Client: The target is MepB, from Bacteroidota: MTNSSKIFSEIQLLNNSIFKVCGIELENVETEKESQEYSAHNFELNKQKVKFRMAKITPTKTGQFVTIWKRNENGITEPHNVDDVFEFYLIVTRQAERFGVFIFDKTVLSENRILTSKKGEGKRGIRVYPNWSVTENKQAQKTQNWQTKYFVEIGNGIETDLNKVKKLLKIELEKN

The starting minibinder is: NDQVLEDEQEEAMFGIMLVILKKVGDVEAGVAEIKRRFRARGYNPQSDDFIEVLQLAVDIFEDLQRRRAQQ

A model of the two together, with the target as the first chain:
């Protein structure tokens, strides 16, 4: 039985603020040994496999940086593949009192060439822009524009958009 | 069409640097090789953008080395 006090605080925050509230069961939280600089974990949401990272603020650029790679059977790091077994990639960002989560699925990661496919090699790390980041160049603005469609801010006096969470995690069932 | 350090360039450089560090297996030697290869391709290894990406890759490589040493 996993002791709840051992769960990484940002995952516990997500669980208390969105997963439980949306009726989603969090299970099997495990730390990834080789990506702890970005708080890498794996867990399940209603039995669906999730990869989790916490992004880092970097000194000279707006937004935050995060790794999104795997280690293959030979010990070599490589980008994730479109055929890899996971349903969602959750990336949390924190800056002062502000906190939020990107909820990406494989489709959006593939469309933005983050996953390796027949079209080319994916990426081992990306920059993410929460809604509060000030982007000043047009390419960063374009990146922020598509990424924030998958972003939910939590806490700090902001009402969490639970309908957006349900839609992004594909748990919203037809009503009526 | 300017390939100044946009997000996609930063992301590609990070991947290449990490691969070189892991192949060389030594921080100092790996950093020297990274700088040599990127300088040959027209990058400035003293620019703030380059150094920041390099530090991201080095931080990860050093953490991986520490964890393997604990096993």
């Amino acid at each position: 039985m996993t002791n709840s006090s051992k769960i990484f605080s940002e995952i516990q925050l997500l669980n208390n603020s969105i997963f439980k509230v949306c009726g989603i069961e969090l299970e099997n939280v495990e730390t990834e040994k080789e990506s702890q600089e970005y708080s890498a974990h794996n867990f399940e949401l209603n039995k669906q496999k999730v990869k989790f990272r916490m992004a880092k603020i970097t000194p000279t650029k707006t937004g935050q940086f995060v790794t999104i790679w795997k280690r293959n059977e030979n010990g070599i790091t490589e980008p994730h593949n479109v055929d890899d077994v996971f349903e969602f990639y959750l990336i949390v960002t924190r800056q002062a009192e502000r906190f939020g989560v990107f909820i990406f699925d494989k489709t959006v990661l593939s469309e933005n060439r983050i996953l390796t496919s027949k079209k080319g090699e994916g990426k081992r790390g990306i920059r993410v822009y929460p809604n509060w980041s000030v982007t000043e160049n047009k390419q960063a603005q374009k990146t922020q524009n598509w990424q924030t469609k998958y972003f939910v801010e939590i806490g700090n006096g902001i009402e969490t958009d639970l309908n957006k969470v349900k839609k992004l995690l594909k748990i919203e069932l037809e009503k009526n | 069409n300017d390939q100044v350090l946009e997000d996609e360039q930063e992301e590609a450089m990070f991947g290449i640097m990490l691969v070189i560090l892991k192949k060389v297996g030594d921080v100092e030697a790996g950093v020297a090789e990274i700088k040599r290869r990127f300088r040959a391709r027209g990058y400035n290894p003293q620019s703030d953008d380059f150094i920041e990406v390099l530090q991201l890759a080095v931080d990860i490589f050093e953490d991986l080395q520490r964890r393997r040493a604990q096993q």

Consultant: Every structure and outcome here comes from comparing computed models of the complex, not from measurement.

Client: In the first trial, if D2E and E11Y go into the binder, is the complex more or less stable?

Consultant: Less stable, by prediction, so the start remains the running best. Binder D2 has no steady partner, but E11, in helix 1, forms a salt bridge with target K123, lies against I126 and hydrogen-bonds to the R127 backbone. Losing that charge may be the cost, though the variant cannot be placed reliably and the mutations come together.

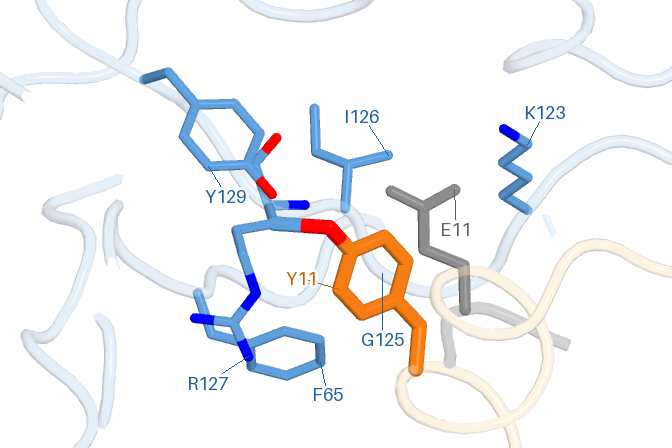
E11Y near target K123, I126 and R127, with the old side chain gray, the new one orange and target residues blue. In every panel, a dashed line is a polar contact in that particular model; the text goes by what most predictions agree on, which may be fewer bonds.

Client: Is binding worse or better with F14W and D63N?

Consultant: Predicted binding is worse. Binder F14 nestles against target F65, T67, R124 and G125, where tryptophan may be too bulky. D63N should ease repulsion from target E37, but with no dependable model of this variant, the effects cannot be separated.

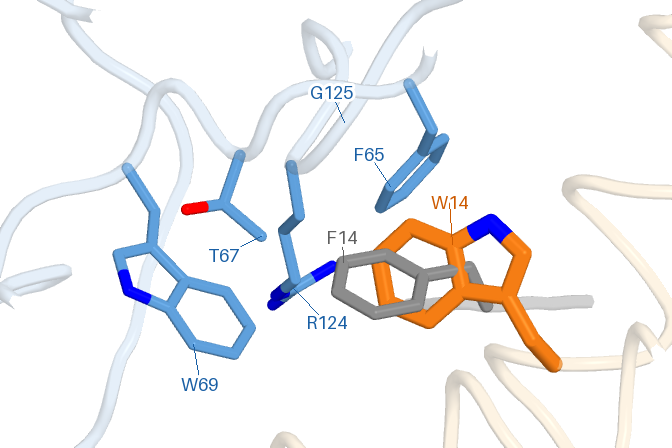
F14W among target F65, T67, W69, R124 and G125.

Client: How does E10N compare with the running best?

Consultant: It probably underperforms. Binder E10 rests against target F65 and forms salt bridges with K61 and R127. The new arrangement is uncertain, but a shorter, neutral asparagine cannot pair those charges, which likely explains the loss.

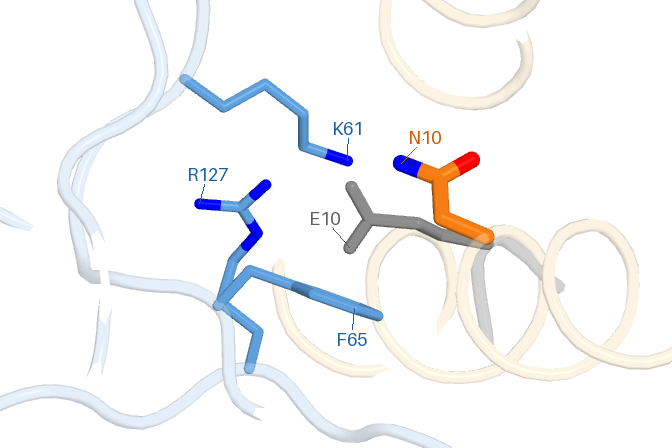
E10N, overlaid on the earlier design's pose, with target K61, F65 and R127.

Client: Tell me if K22Q compromises binding.

Consultant: It doesn't; predicted binding is far stronger, and this becomes the running best. Binder K22 touches target T77 but sits near the positive R71. Glutamine hydrogen-bonds to the target's G75 and T77 backbones and the T77 side chain, and lies against I76. A neutral amide apparently trades repulsion for well-placed hydrogen bonds. Binder I60 also gains contact with target W69.

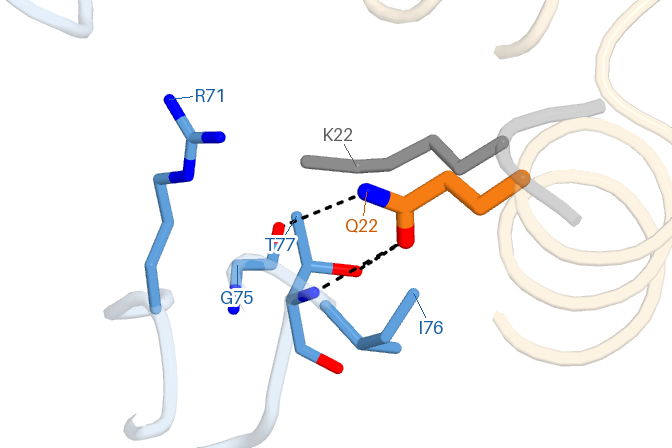
K22Q beside target R71, G75, I76 and T77.

Client: Which way do E11F and L64E shift affinity?

Consultant: Sharply downward, the predictions say. Binder F11 lies along target K123 and G125 to R127, but lacks glutamate's salt bridge and hydrogen bond. In helix 3, L64E gives up contact with target W69 and gains a salt bridge with R71. Either exchange could be responsible.

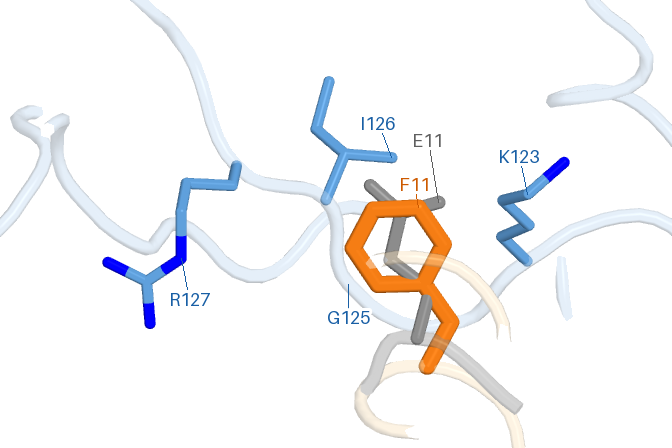
E11F with target K123, G125, I126 and R127.

Client: Would E6F make the complex more or less stable?

Consultant: Much less stable, as modelled. Binder E6 sits in a loop against target Q139. A large hydrophobic ring may suit that polar neighbour poorly, but the variant has no trustworthy placement, and the old contact hardly explains so large a drop.

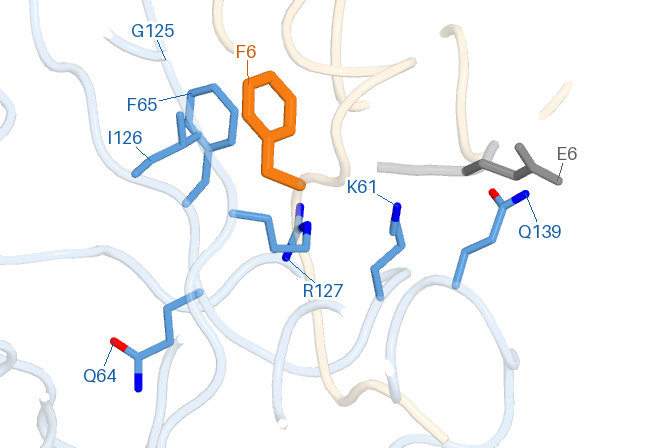
E6F, overlaid on the earlier design's pose, with target residues including K61, R127 and Q139.

Client: Is binding better or worse with F14M and I60N?

Consultant: It is predicted to be far worse. Binder M14 keeps target F65 and R124 but loses T67 and G125. Binder I60 lies against target E37, Y38, T67 and W69, whereas asparagine only grazes the last three. Both mutations loosen the fit, so both may contribute.

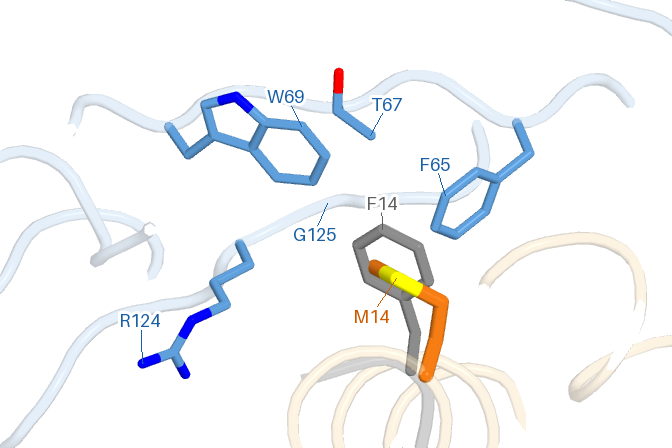
F14M among target F65, T67, W69, R124 and G125.

Client: Evaluate E8Q with Q22N against the running best.

Consultant: The pair probably underperforms it. E8Q removes a salt bridge to target K123. Binder N22 still touches target I76 but loses the hydrogen bonds to G75 and T77, presumably because it is one carbon shorter than glutamine. Neither loss is isolated.

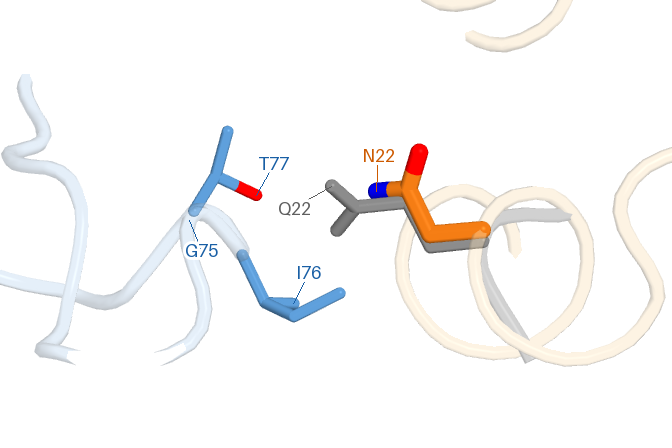
Q22N beside target G75, I76 and T77.

Client: Do E11V and D49L compromise binding?

Consultant: Yes, severely, according to the prediction. Binder V11 still touches target K123, but without the salt bridge or the bond to the R127 backbone. In helix 3, D49L exchanges a hydrogen bond to target T60 for a faint contact with K61. Hydrophobic side chains seem poor substitutes for these polar links, though each one's share is unknown.

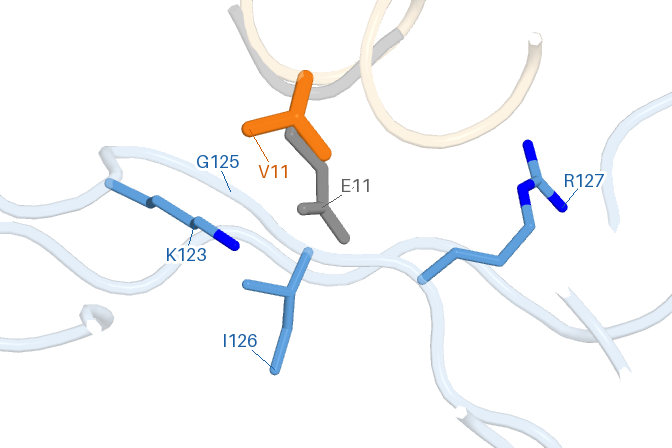
E11V with target K123, G125, I126 and R127.

Client: Predict the direction of affinity with G15W and D49L.

Consultant: Downward; affinity likely drops a long way. Binder G15 just brushes target R124 and may leave no room for tryptophan, while leucine cannot keep the bond from binder D49 to target T60. Both explanations are tentative, since how this variant sits is unclear.

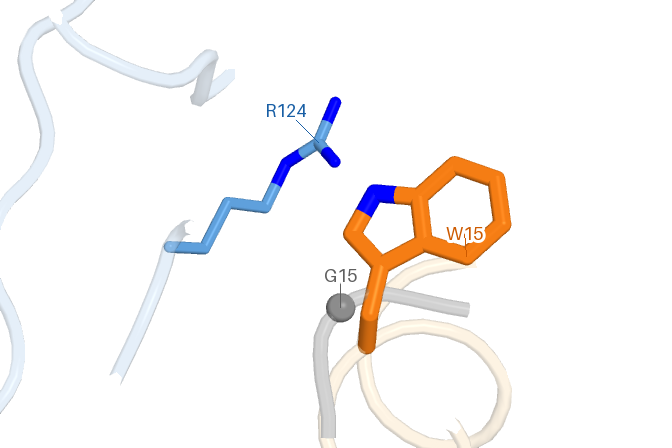
G15W beside target R124.

Client: With F14Y and R66A, is the complex more or less stable?

Consultant: The computed complex is far less stable. Binder Y14 keeps target F65, R124 and G125 but loses T67, and binder D7 lets go of target K61 and Y129. R66A removes only a marginal contact with target E37. That makes the added hydroxyl the likelier cause, without proving it.

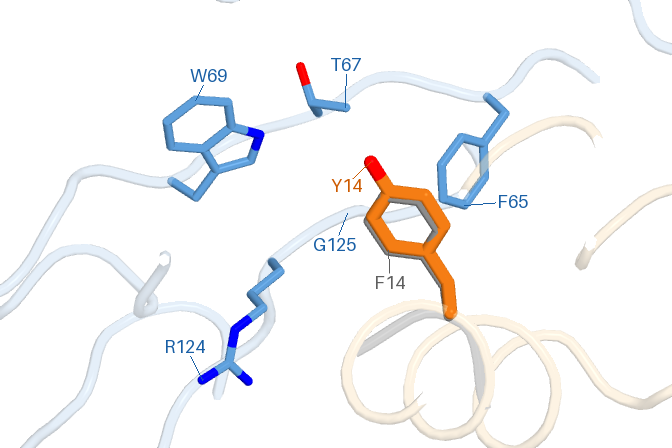
F14Y among target F65, T67, W69, R124 and G125.

Client: Is binding worse or better with E52D?

Consultant: Far worse, in the prediction. Binder E52, in helix 3, lies along target T58, P59 and T60, hydrogen-bonding to both threonines and the T60 backbone. With aspartate the binder sits differently, and D52 meets target F65 and pairs with K61 and R127. The charge is unchanged, so reach appears to be what matters.

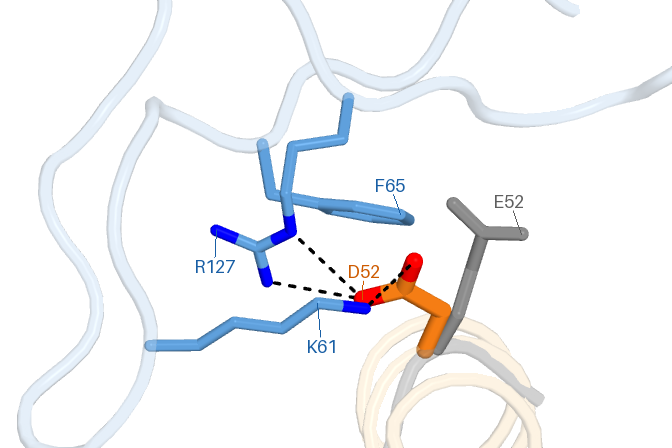
E52D, with the old binder overlaid on the new pose, near target K61, F65 and R127.

Client: How do E11Y and L64E fare against the running best?

Consultant: They probably underperform it. Binder Y11 keeps the hydrogen bond to the target's R127 backbone but loses the K123 salt bridge, and L64E again leaves target W69 while pairing with R71. The drop is milder than for E11F with L64E, perhaps because tyrosine preserves that hydrogen bond.

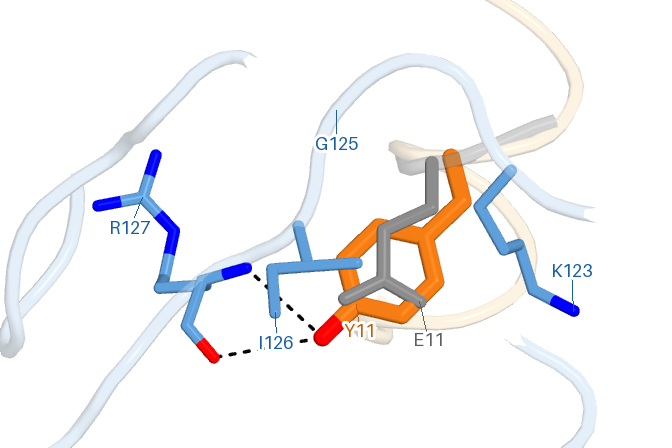
E11Y with target K123, G125, I126 and R127.

Client: Tell me whether I60E and R67A compromise binding.

Consultant: They don't; they are expected to strengthen it, and both join K22Q in the running best. Binder E60 keeps isoleucine's contacts with target T67 and W69 and adds hydrogen bonds to S35 and W69. R67A loses a bond to the target's K33 backbone, but alanine fits against K33 and E34. Binder D63 also sheds its repulsion with target E37 and bonds to the S35 backbone. The new hydrogen bonds plausibly help, though the credit belongs to the pair.

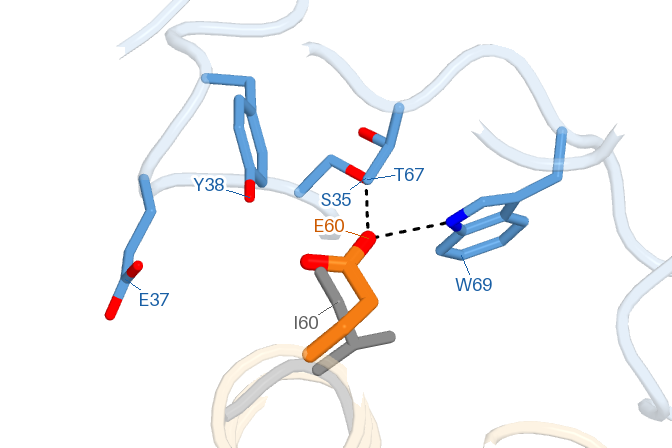
I60E among target S35, E37, Y38, T67 and W69.

Client: In which direction do D48K and R68E move affinity?

Consultant: Upward; predicted affinity rises, and both enter the running best. Binder R68 has no steady contact, whereas E68 forms a salt bridge with target R71. Binder residue 48 only skims target T60 before and after, and binder R66 gains a bond to the target's K33 backbone. Pairing with R71 is the likelier explanation, although R68E is not tried alone.

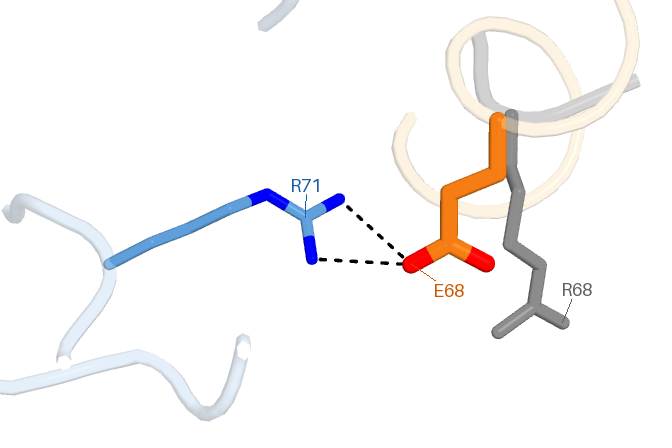
R68E beside target R71.

Client: Which design ranks best overall?

Consultant: The one carrying K22Q, D48K, I60E, R67A and R68E. It ranks far above the start, with a confidently predicted interface: NDQVLEDEQEEAMFGIMLVILQKVGDVEAGVAEIKRRFRARGYNPQSKDFIEVLQLAVDEFEDLQRAEAQQ

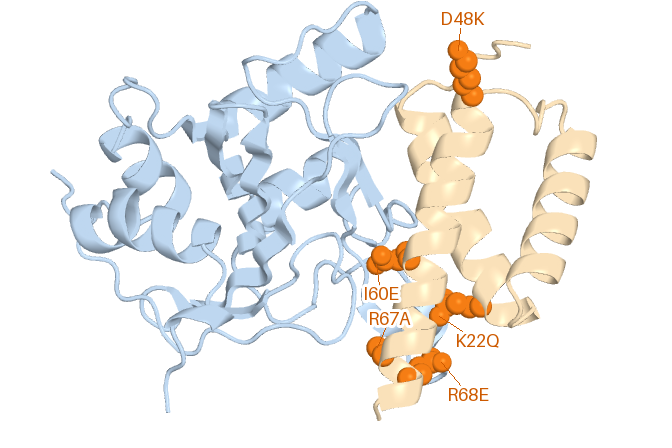
The final complex, with the target pale blue, the binder pale orange and side chains that differ from the start as orange spheres.

Client: What does this target want from a binder?

Consultant: On binder helix 1, the predictions favor acids facing the target's K61, K123 and R127, particularly glutamates at 10 and 11. They also favor phenylalanine at 14 against target F65 and T67, and glutamine at 22, long enough to reach the target's G75 and T77 backbones.

On helix 3, they favor glutamate at 52 for target T58 and T60. With less certainty, because the mutations come in pairs, they favor aspartate at 49 for target T60, glutamate at 60 for S35 and W69, leucine at 64 for W69, and glutamate at 68 for R71.

They argue against positive charge near target R71, shorter side chains at binder positions 22 and 52, phenylalanine at 6, and probably bulk at 15 or uncharged replacements at 11. Even close relatives of phenylalanine at 14 appear only in variants that rank lower.